Nanobody substitutions against dihydroneopterin aldolase

The target is dihydroneopterin aldolase from Gallionellaceae.

Target sequence: MPHVQRHEGIKLFAIIGVYEWEREAVRPLVFDVQLASERPLDLDRVEVAGRLSDWLIPCRYRLLEAQAEYLAQCMFRHWACSRVVLGIEKPGALGELARVGIRIARTR

Starting nanobody, numbered sequentially along the chain: QWQLVESGGGLVQAGGSLRLSCTASGFTWSIILMGWYRQTAGNEREWVAFISYGGATAYADSVKGRFTISRDNAKNTVYLQMNSLKPEDTAVYYCAAFAVSGTSGEIYWGQGTPVTVSS

This is the structural model for those sequences.
């Protein structure tokens, strides 16, 4: 795949968490997105962030892994990309000493 | 310079309705999410509702079924229709906008519009 674009550090808001009280409030998440494609994707950062926000707002996942799988599928459906690397991080979950998050890679 | 201008607050009897609006202007970047928070004296701001640019919505459990958020993207305006109001809905309501600029997103706040729900 000759073309890769990266959009890192996108802060968005979502409802997510293992416990019911975590799902009663909106919390920030930080997204890193890499998209690989055969042809150049001319996606600006605002479009990527807007689509992610559209997909995130209705979500009520317990685990970041499920959230990430859903978002990867959304990206494949909306963009002509062949591979997605998606990082999701909960900022400040364990203070400044640790970051909680996941990273997945999927090929269509 | 950017602005978020709220309106529609006031005094209303329990069981009544109010419609808040918030118009965004002067932003040099795209607003991807707008919404409402509320605050009572001595407490932190509490999330109420969000609407994304594409129209996806989310609500706090305390307002589900009573409040409806909507958006007019051509006017960069969001509305909060508040029905079946209760005294516990009394608060200053703040518009919030989330815009993406360069490498990060930022939250922007309006000045607040007071809502009082009397018994």
């Amino acid at each position: 795949m000759p073309h890769v674009q990266r959009h890192e550090g996108i802060k968005l808001f979502a409802i997510i968490g293992v416990y019911e009280w975590e799902r009663e409030a909106v919390r920030p998440l930080v997204f890193d997105v890499q998209l690989a494609s055969e042809r150049p994707l001319d996606l600006d950062r605002v479009e990527v962030a807007g689509r992610l926000s559209d997909w995130l707002i209705p979500c009520r996942y317990r685990l970041l892994e499920a959230q990430a799988e859903y978002l990867a599928q959304c990206m494949f459906r909306h963009w002509a990309c062949s591979r997605v690397v998606l990082g999701i991080e909960k900022p400040g979950a364990l203070g400044e000493l640790a970051r909680v998050g996941i990273r997945i890679a999927r090929t269509r | 310079q950017w602005q978020l201008v709220e309106s529609g607050g006031g005094l209303v009897q329990a069981g009544g309705s109010l419609r808040l609006s918030c118009t965004a202007s002067g932003f040099t970047w795209s607003i991807i999410l707008m919404g409402w928070y509320r605050q009572t004296a001595g407490n932190e701001r509490e999330w109420v509702a969000f609407i994304s640019y594409g129209g996806a919505t989310a609500y706090a459990d305390s307002v589900k079924g009573r409040f409806t958020i909507s958006r007019d993207n051509a006017k960069n305006t969001v509305y909060l229709q508040m029905n079946s109001l209760k005294p516990e809905d009394t608060a200053v309501y703040y518009c919030a906008a989330f815009a993406v600029s360069g490498t990060s997103g930022e939250i922007y706040w309006g000045q607040g519009t007071p809502v009082t729900v009397s018994s």

All structures and effects on binding described here are a structure prediction model's plausible guesses, not measurements.

Q: Would the Ala56Gly variant be predicted to bind the target less well than the starting design?

A: Yes, far less well. Binder Ala56, in CDR2, rests against the target's Asp54 and Ile57, and with glycine the model finds no convincing binding position. Glycine removes the methyl group and frees the backbone, so both lost packing and a looser loop may contribute. The starting design remains the running best.

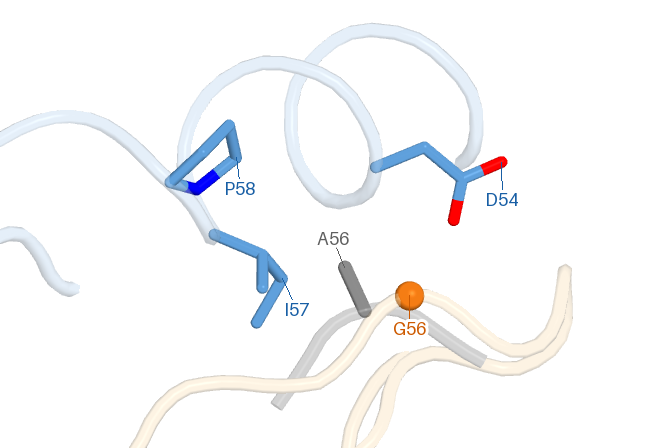
Ala56Gly, with the old side chain in gray, the new residue in orange and target Asp54, Ile57 and Pro58 in blue. The close-ups each come from a single predicted structure, whose polar contacts are dashed; only those that persist from model to model count as bonds in the text.

Q: How does the Ser104Tyr variant compare with the running best in predicted affinity?

A: It falls short. Binder Ser104, in CDR3, only grazes the target's Gly9 and Arg45. A tyrosine could reach farther, but the variant cannot be placed reliably on the target, perhaps because the ring is too bulky for this edge of the interface. Serine stays.

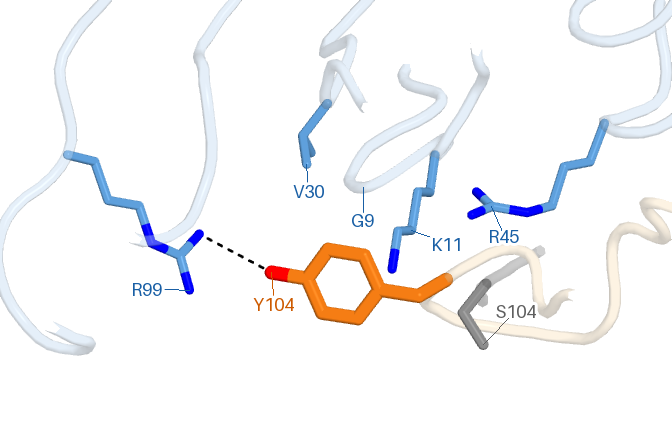
Ser104Tyr near target Gly9, Lys11 and Arg45.

Q: If Tyr53Leu and Ala58Ser were made together, would you expect a stronger or weaker binder?

A: Much weaker, by prediction. In the binder's CDR2, Tyr53 brushes target Asp54, while Ala58 sits against target Ile57. The double variant has no dependable pose. A serine hydroxyl may suit the nonpolar isoleucine poorly, or the tyrosine ring may support the loop, but this trial cannot separate the two. Neither substitution is kept.

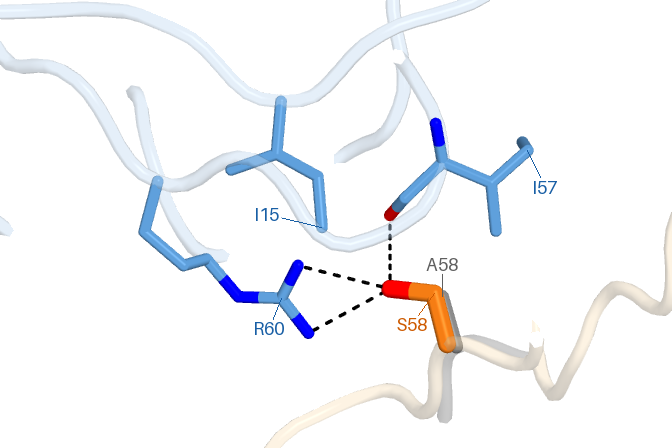
Ala58Ser with target Ile15, Ile57 and Arg60.

Q: If you tried Ser52Thr in the binder, what outcome for binding would you anticipate?

A: A predicted improvement. Binder Ser52, in CDR2, touches and hydrogen-bonds to target Asp54. Threonine preserves that bond and also meets Ser53 and Ile57 on the same target helix, suggesting that its extra methyl group fills spare room. Elsewhere, binder Ala56 gains contact with target Pro58 and binder Phe98 with target Lys11, although the backbone of binder Gly54 loses its hydrogen bond to target Asp54. Thr52 is carried forward.

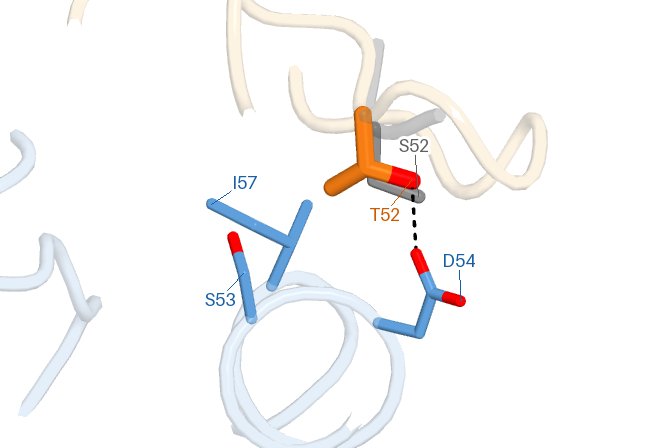
Ser52Thr beside target Ser53, Asp54 and Ile57.

Q: Is the version with Ala56Gly and Phe98Tyr predicted to be a better binder than the running best?

A: No, it is predicted to be far poorer. Binder Ala56 lies against target Asp54 and Pro58, and binder Phe98, in CDR3, covers the target strand at Lys11, Leu12 and Phe13. With both changed, the docking becomes uncertain. Ala56Gly is already very damaging alone in the starting design, so this result says little about the tyrosine. The pair is dropped.

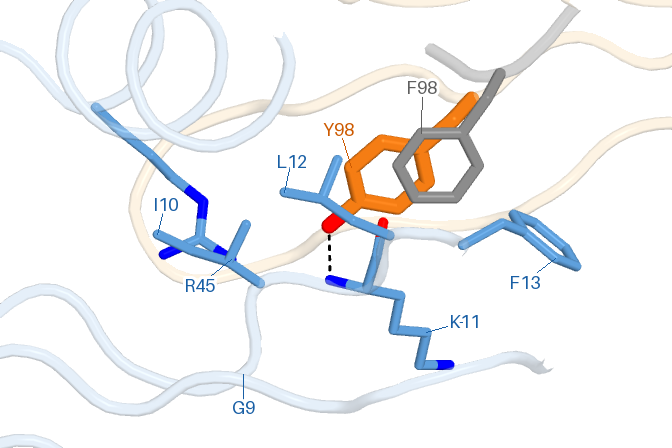
Phe98Tyr with target residues including Lys11, Leu12, Phe13 and Arg45.

Q: Comment on whether Leu33Tyr together with Phe98Tyr is expected to favor or disfavor binding.

A: The pair strongly disfavors predicted binding. Binder Leu33, in CDR1, spans the target's Phe13 and Ile57, and binder Phe98 shares the contact with Phe13. No trustworthy complex emerges with the two tyrosines. Extra bulk and polarity may crowd this hydrophobic patch, though the trial does not show which substitution is responsible. The running best is unchanged.

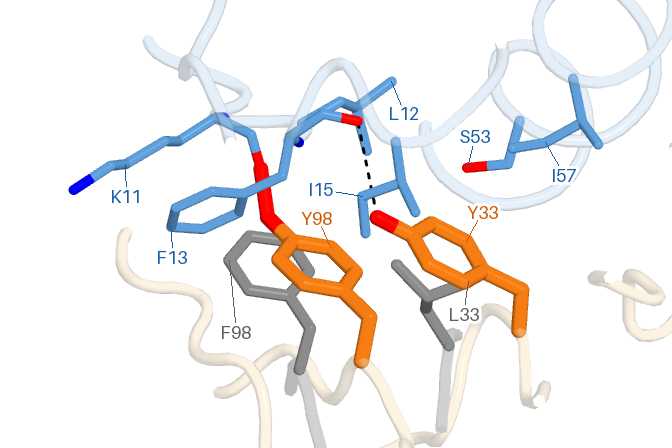
Leu33Tyr and Phe98Tyr with target residues including Lys11, Phe13 and Ile57.

Q: With Thr52 in place, would Ala56Gly alone be predicted to bind less well than the running best?

A: Yes, far less well. Without the methyl group that meets target Asp54 and Pro58, the binder again has no settled position. Glycine fares badly whether binder residue 52 is serine or threonine, and it could account for the earlier loss in combination with Phe98Tyr. Alanine is retained.

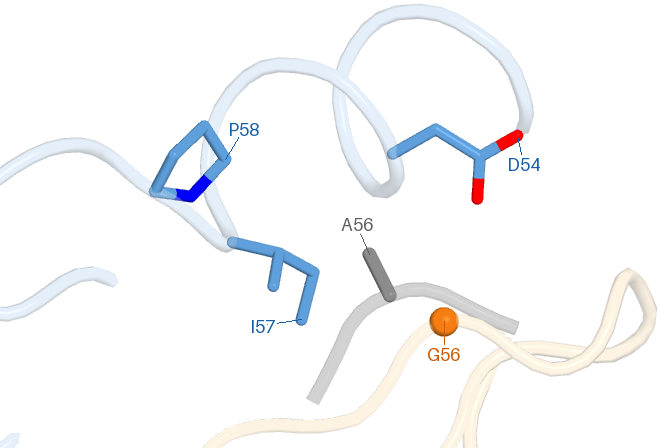
Ala56Gly beside target Asp54, Ile57 and Pro58.

Q: How does the Ala56Leu variant compare with the running best in computed affinity?

A: It falls far short. Leucine offers more hydrophobic surface to target Asp54 and Pro58 than alanine does, yet the model can no longer seat the binder with confidence. Together with the glycine result, this suggests a close fit with room for a methyl group and little more. Leucine is not kept.

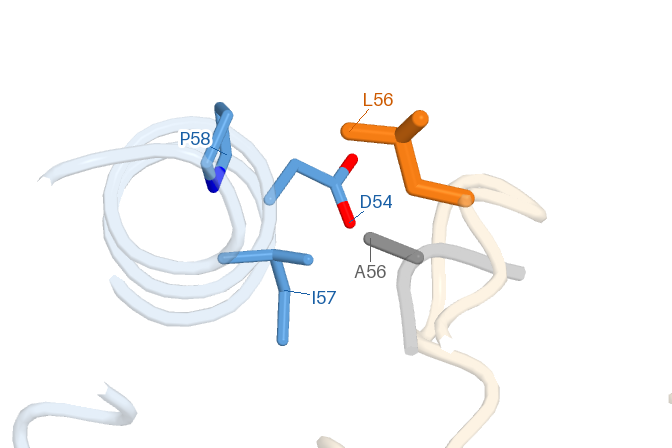
Ala56Leu beside target Asp54, Ile57 and Pro58.

Q: If Thr52Ser and Ser104Gly were made, would you expect a stronger or weaker binder?

A: Weaker, in the model. Binder Ser52 still hydrogen-bonds to target Asp54 but gives up the threonine's contacts with target Ser53 and Ile57, while the backbone bond from binder Gly54 to target Asp54 returns. Glycine at binder position 104 loses the serine's faint contact with target Arg45. The decline fits the earlier advantage of threonine, although the glycine may contribute. Thr52 and Ser104 stay.

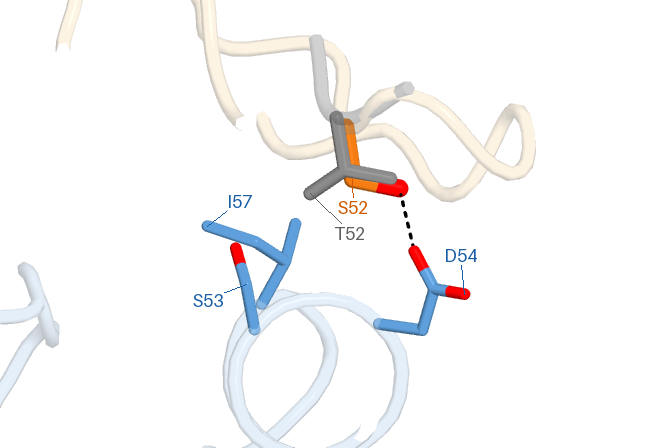
Thr52Ser with target Ser53, Asp54 and Ile57.

Q: If you tried Gly54Ile in the binder, what outcome for binding would you anticipate?

A: A large predicted decline. Binder Gly54, in CDR2, makes only glancing contact with target Asp54, but isoleucine leaves the complex poorly defined. Glycine allows tight turns and a close approach of the backbone, either of which a branched side chain could obstruct. The substitution is set aside.

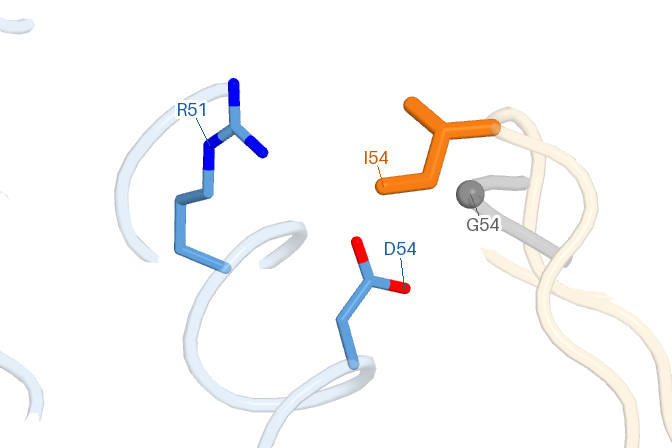
Gly54Ile near target Arg51 and Asp54.

Q: Is the version with Gly54Asn and Ser104Gln expected to be a better binder than the running best?

A: No, it is expected to be much poorer. Binder Gly54 and Ser104 lightly touch target Asp54 and Arg45, respectively. Amide side chains could in principle hydrogen-bond to those residues, but no reliable pose results. Both variants that replace Gly54 fare very badly, which points toward a need for glycine, although the effect of Gln104 is not isolated. Neither is carried forward.

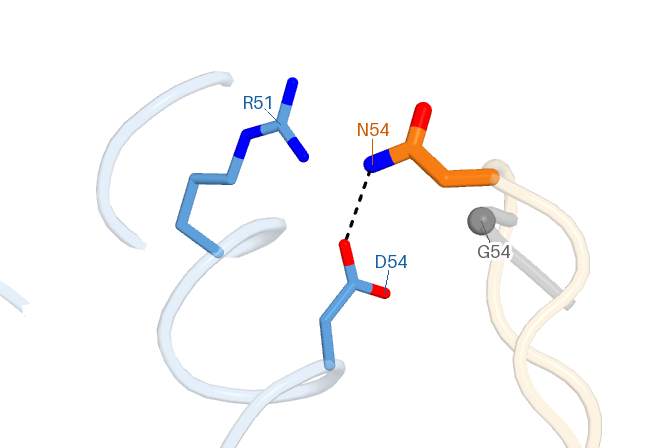
Gly54Asn near target Arg51 and Asp54.

Q: Comment on whether Ile32Phe is expected to favor or disfavor binding.

A: It disfavors predicted binding. Binder Ile32, in CDR1, lies over Ala49 and Gly50 of the target helix. Phenylalanine keeps those contacts and reaches target Val46 too, but binder Phe98 loses touch with target Lys11. The larger ring may shift the binder, so that a local gain costs fit elsewhere. Isoleucine remains.

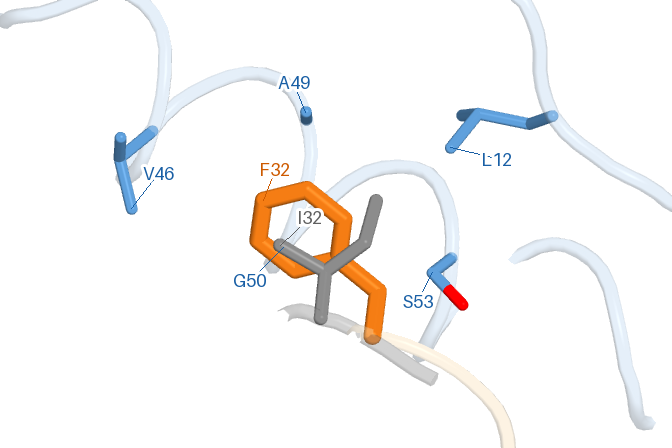
Ile32Phe with target residues including Val46, Ala49 and Gly50.

Q: Would the Ala56Tyr variant be predicted to bind the target less well than the running best?

A: Yes, far less well. Where alanine tucks against target Asp54 and Pro58, tyrosine gives no credible docking. Glycine, leucine and tyrosine all do much worse here, supporting the inference that this binder position needs a side chain, but a very small one. Ala56 stays.

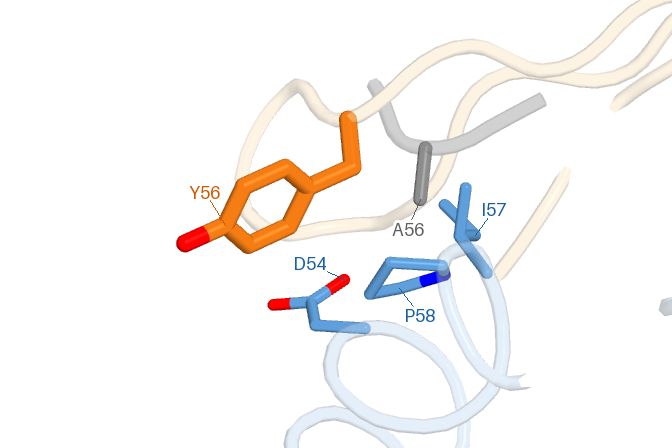
Ala56Tyr beside target Asp54, Ile57 and Pro58.

Q: How does the variant with Gly102Ser and Ile107Trp compare with the running best in predicted affinity?

A: It outperforms the running best. In the binder's CDR3, Gly102 has no consistent target contact at this stage, whereas Ser102 makes a backbone hydrogen bond to target Arg45, perhaps because serine steadies the loop. Binder Trp107 meets target Phe13 as isoleucine does, but offers a broader, aromatic face. Binder Gly54 regains its backbone bond to target Asp54, while binder Phe98 and Val100 lose contact with target Lys11 and Arg45, respectively. Neither substitution can be credited alone, and both are carried forward.

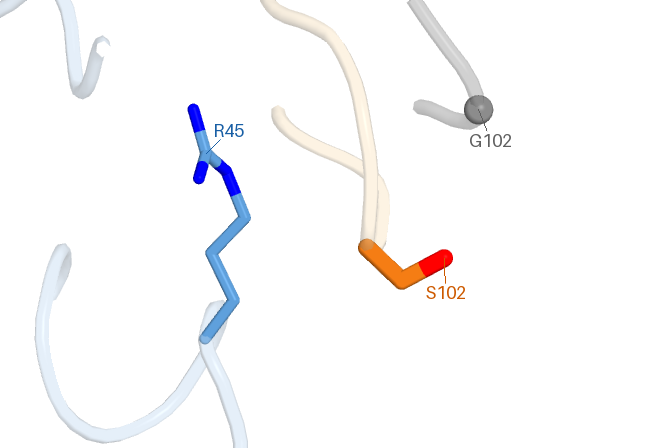
Gly102Ser near target Arg45, with the old binder laid onto the new pose.

Q: If Thr52His and Val100Asn were made, would you expect a stronger or weaker binder?

A: Much weaker, by prediction. Binder Thr52 hydrogen-bonds to target Asp54 and fits against target Ser53 and Ile57, while binder Val100, in CDR3, touches target Val46. The variant's placement is uncertain. Histidine may be too large against the helix, and asparagine puts a polar group at a hydrophobic contact, so either could be responsible. Both are dropped.

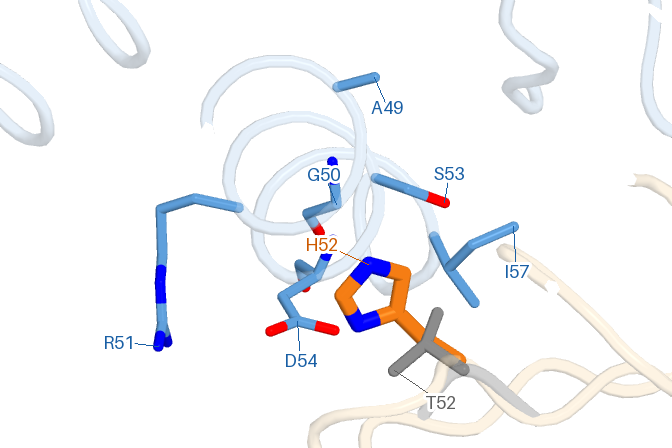
Thr52His near target Ser53, Asp54 and Ile57, with the variant laid onto the earlier design's pose.

Q: If you tried Phe98Tyr alone in the running best, what outcome for binding would you anticipate?

A: A predicted improvement. Binder Tyr98 keeps the ring's contact with target Phe13, and also lies against target Lys11 and hydrogen-bonds to its backbone. The added hydroxyl plausibly supplies that bond, which appears to outweigh lost contacts between binder Leu33 and target Phe13 and between binder Trp47 and target Ala25. The earlier losses involving Phe98Tyr may therefore stem from its partner substitutions, though the surrounding CDR3 now differs too. Tyr98 joins the running best.

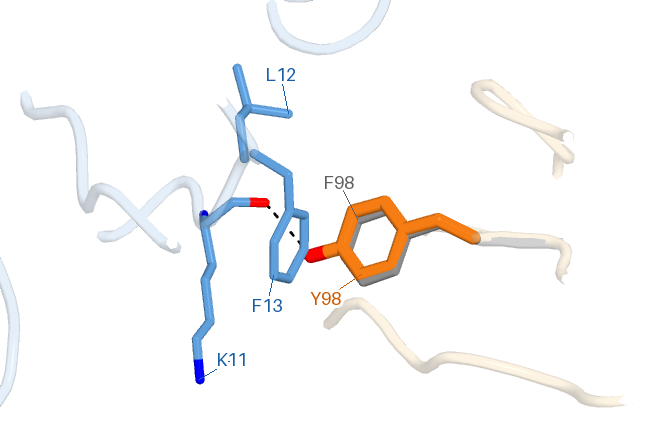
Phe98Tyr with target Lys11, Leu12 and Phe13.

Q: Is the version with Thr103Ser and Trp107Tyr predicted to be a better binder than the running best?

A: No, it is predicted to be poorer. Binder residue 103 skims target Arg45 either way, and Tyr107 meets target Phe13 as tryptophan does. Binder Trp47 recovers its contact with target Ala25, but binder Ser102 loses its backbone bond to target Arg45. The contacts at the substituted positions do not explain the decline, which may reflect a change in the shape of CDR3. Thr103 and Trp107 stay.

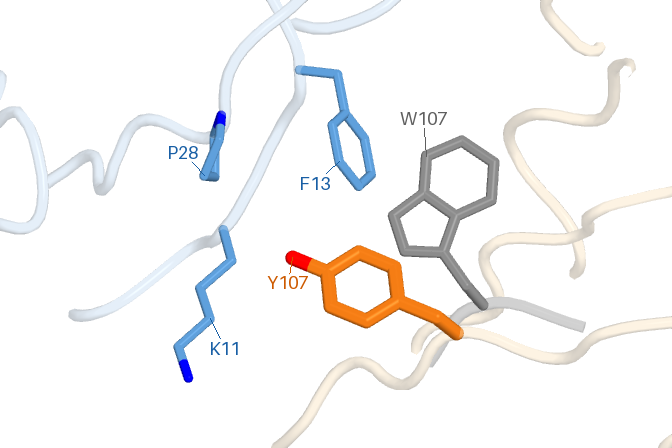
Trp107Tyr with target Lys11, Phe13 and Pro28.

Q: Comment on whether Thr52Arg is expected to favor or disfavor binding.

A: It strongly disfavors predicted binding. Binder Thr52 hydrogen-bonds to target Asp54 and nestles against target Ile57. Arginine might seem a natural partner for aspartate, but the model finds no convincing complex. As with histidine, the likely difficulty is size, since an opposite charge helps little if the side chain cannot fit. Threonine is retained.

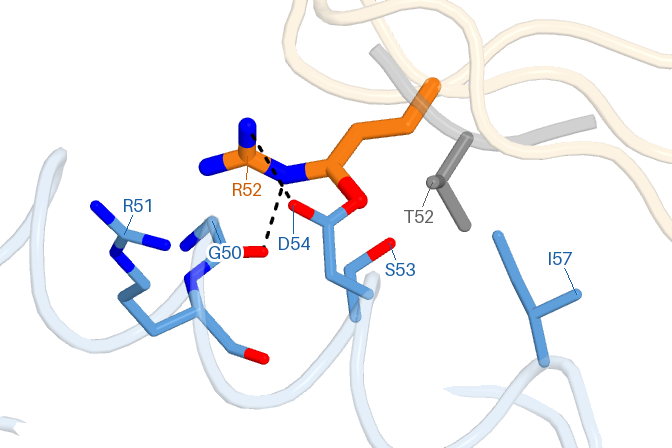
Thr52Arg with target residues including Arg51, Asp54 and Ile57.

The best design overall carries Ser52Thr, Phe98Tyr, Gly102Ser and Ile107Trp. It is predicted to bind far better than the starting design, with a confidently modelled interface.

Final sequence: QWQLVESGGGLVQAGGSLRLSCTASGFTWSIILMGWYRQTAGNEREWVAFITYGGATAYADSVKGRFTISRDNAKNTVYLQMNSLKPEDTAVYYCAAYAVSSTSGEWYWGQGTPVTVSS

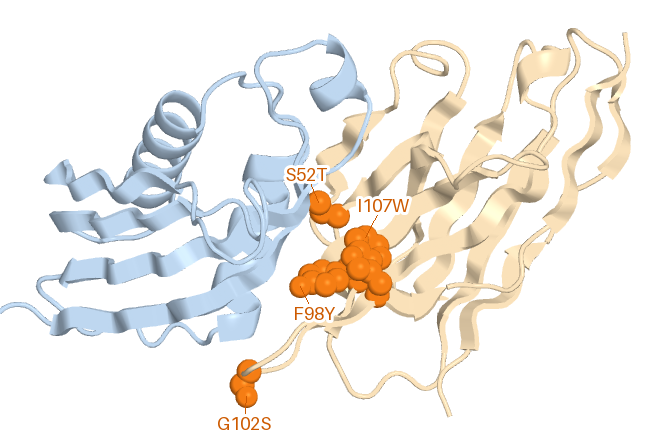
The whole final complex, with the target in pale blue, the binder in pale orange and the side chains that differ from the start as orange spheres.

Against this target, the predictions favor a compact CDR2 fitted to the helix bearing Asp54 and Ile57. Binder position 52 does best with threonine, which combines a hydrogen bond with modest packing, position 54 with glycine, and position 56 with alanine. The binder's nonpolar Leu33, Phe50 and Ala58 surround target Ile57, its Ile32 and Val100 meet the helix farther along, and its framework Trp47 covers target Ile15 and Val26.

Along the target strand from Lys11 to Phe13, the predictions favor aromatic side chains from CDR3, especially a tyrosine at position 98 that can also bond to the target backbone. Binder Trp107 against target Phe13 and binder Ser102 beside target Arg45 are favored as a pair.

The predictions argue against large side chains at binder positions 52, 54 and 56, glycine at 56, phenylalanine at 32 and tyrosine at 104. More polar replacements at 33, 58 and 100 also look unpromising, although that evidence comes only from paired substitutions.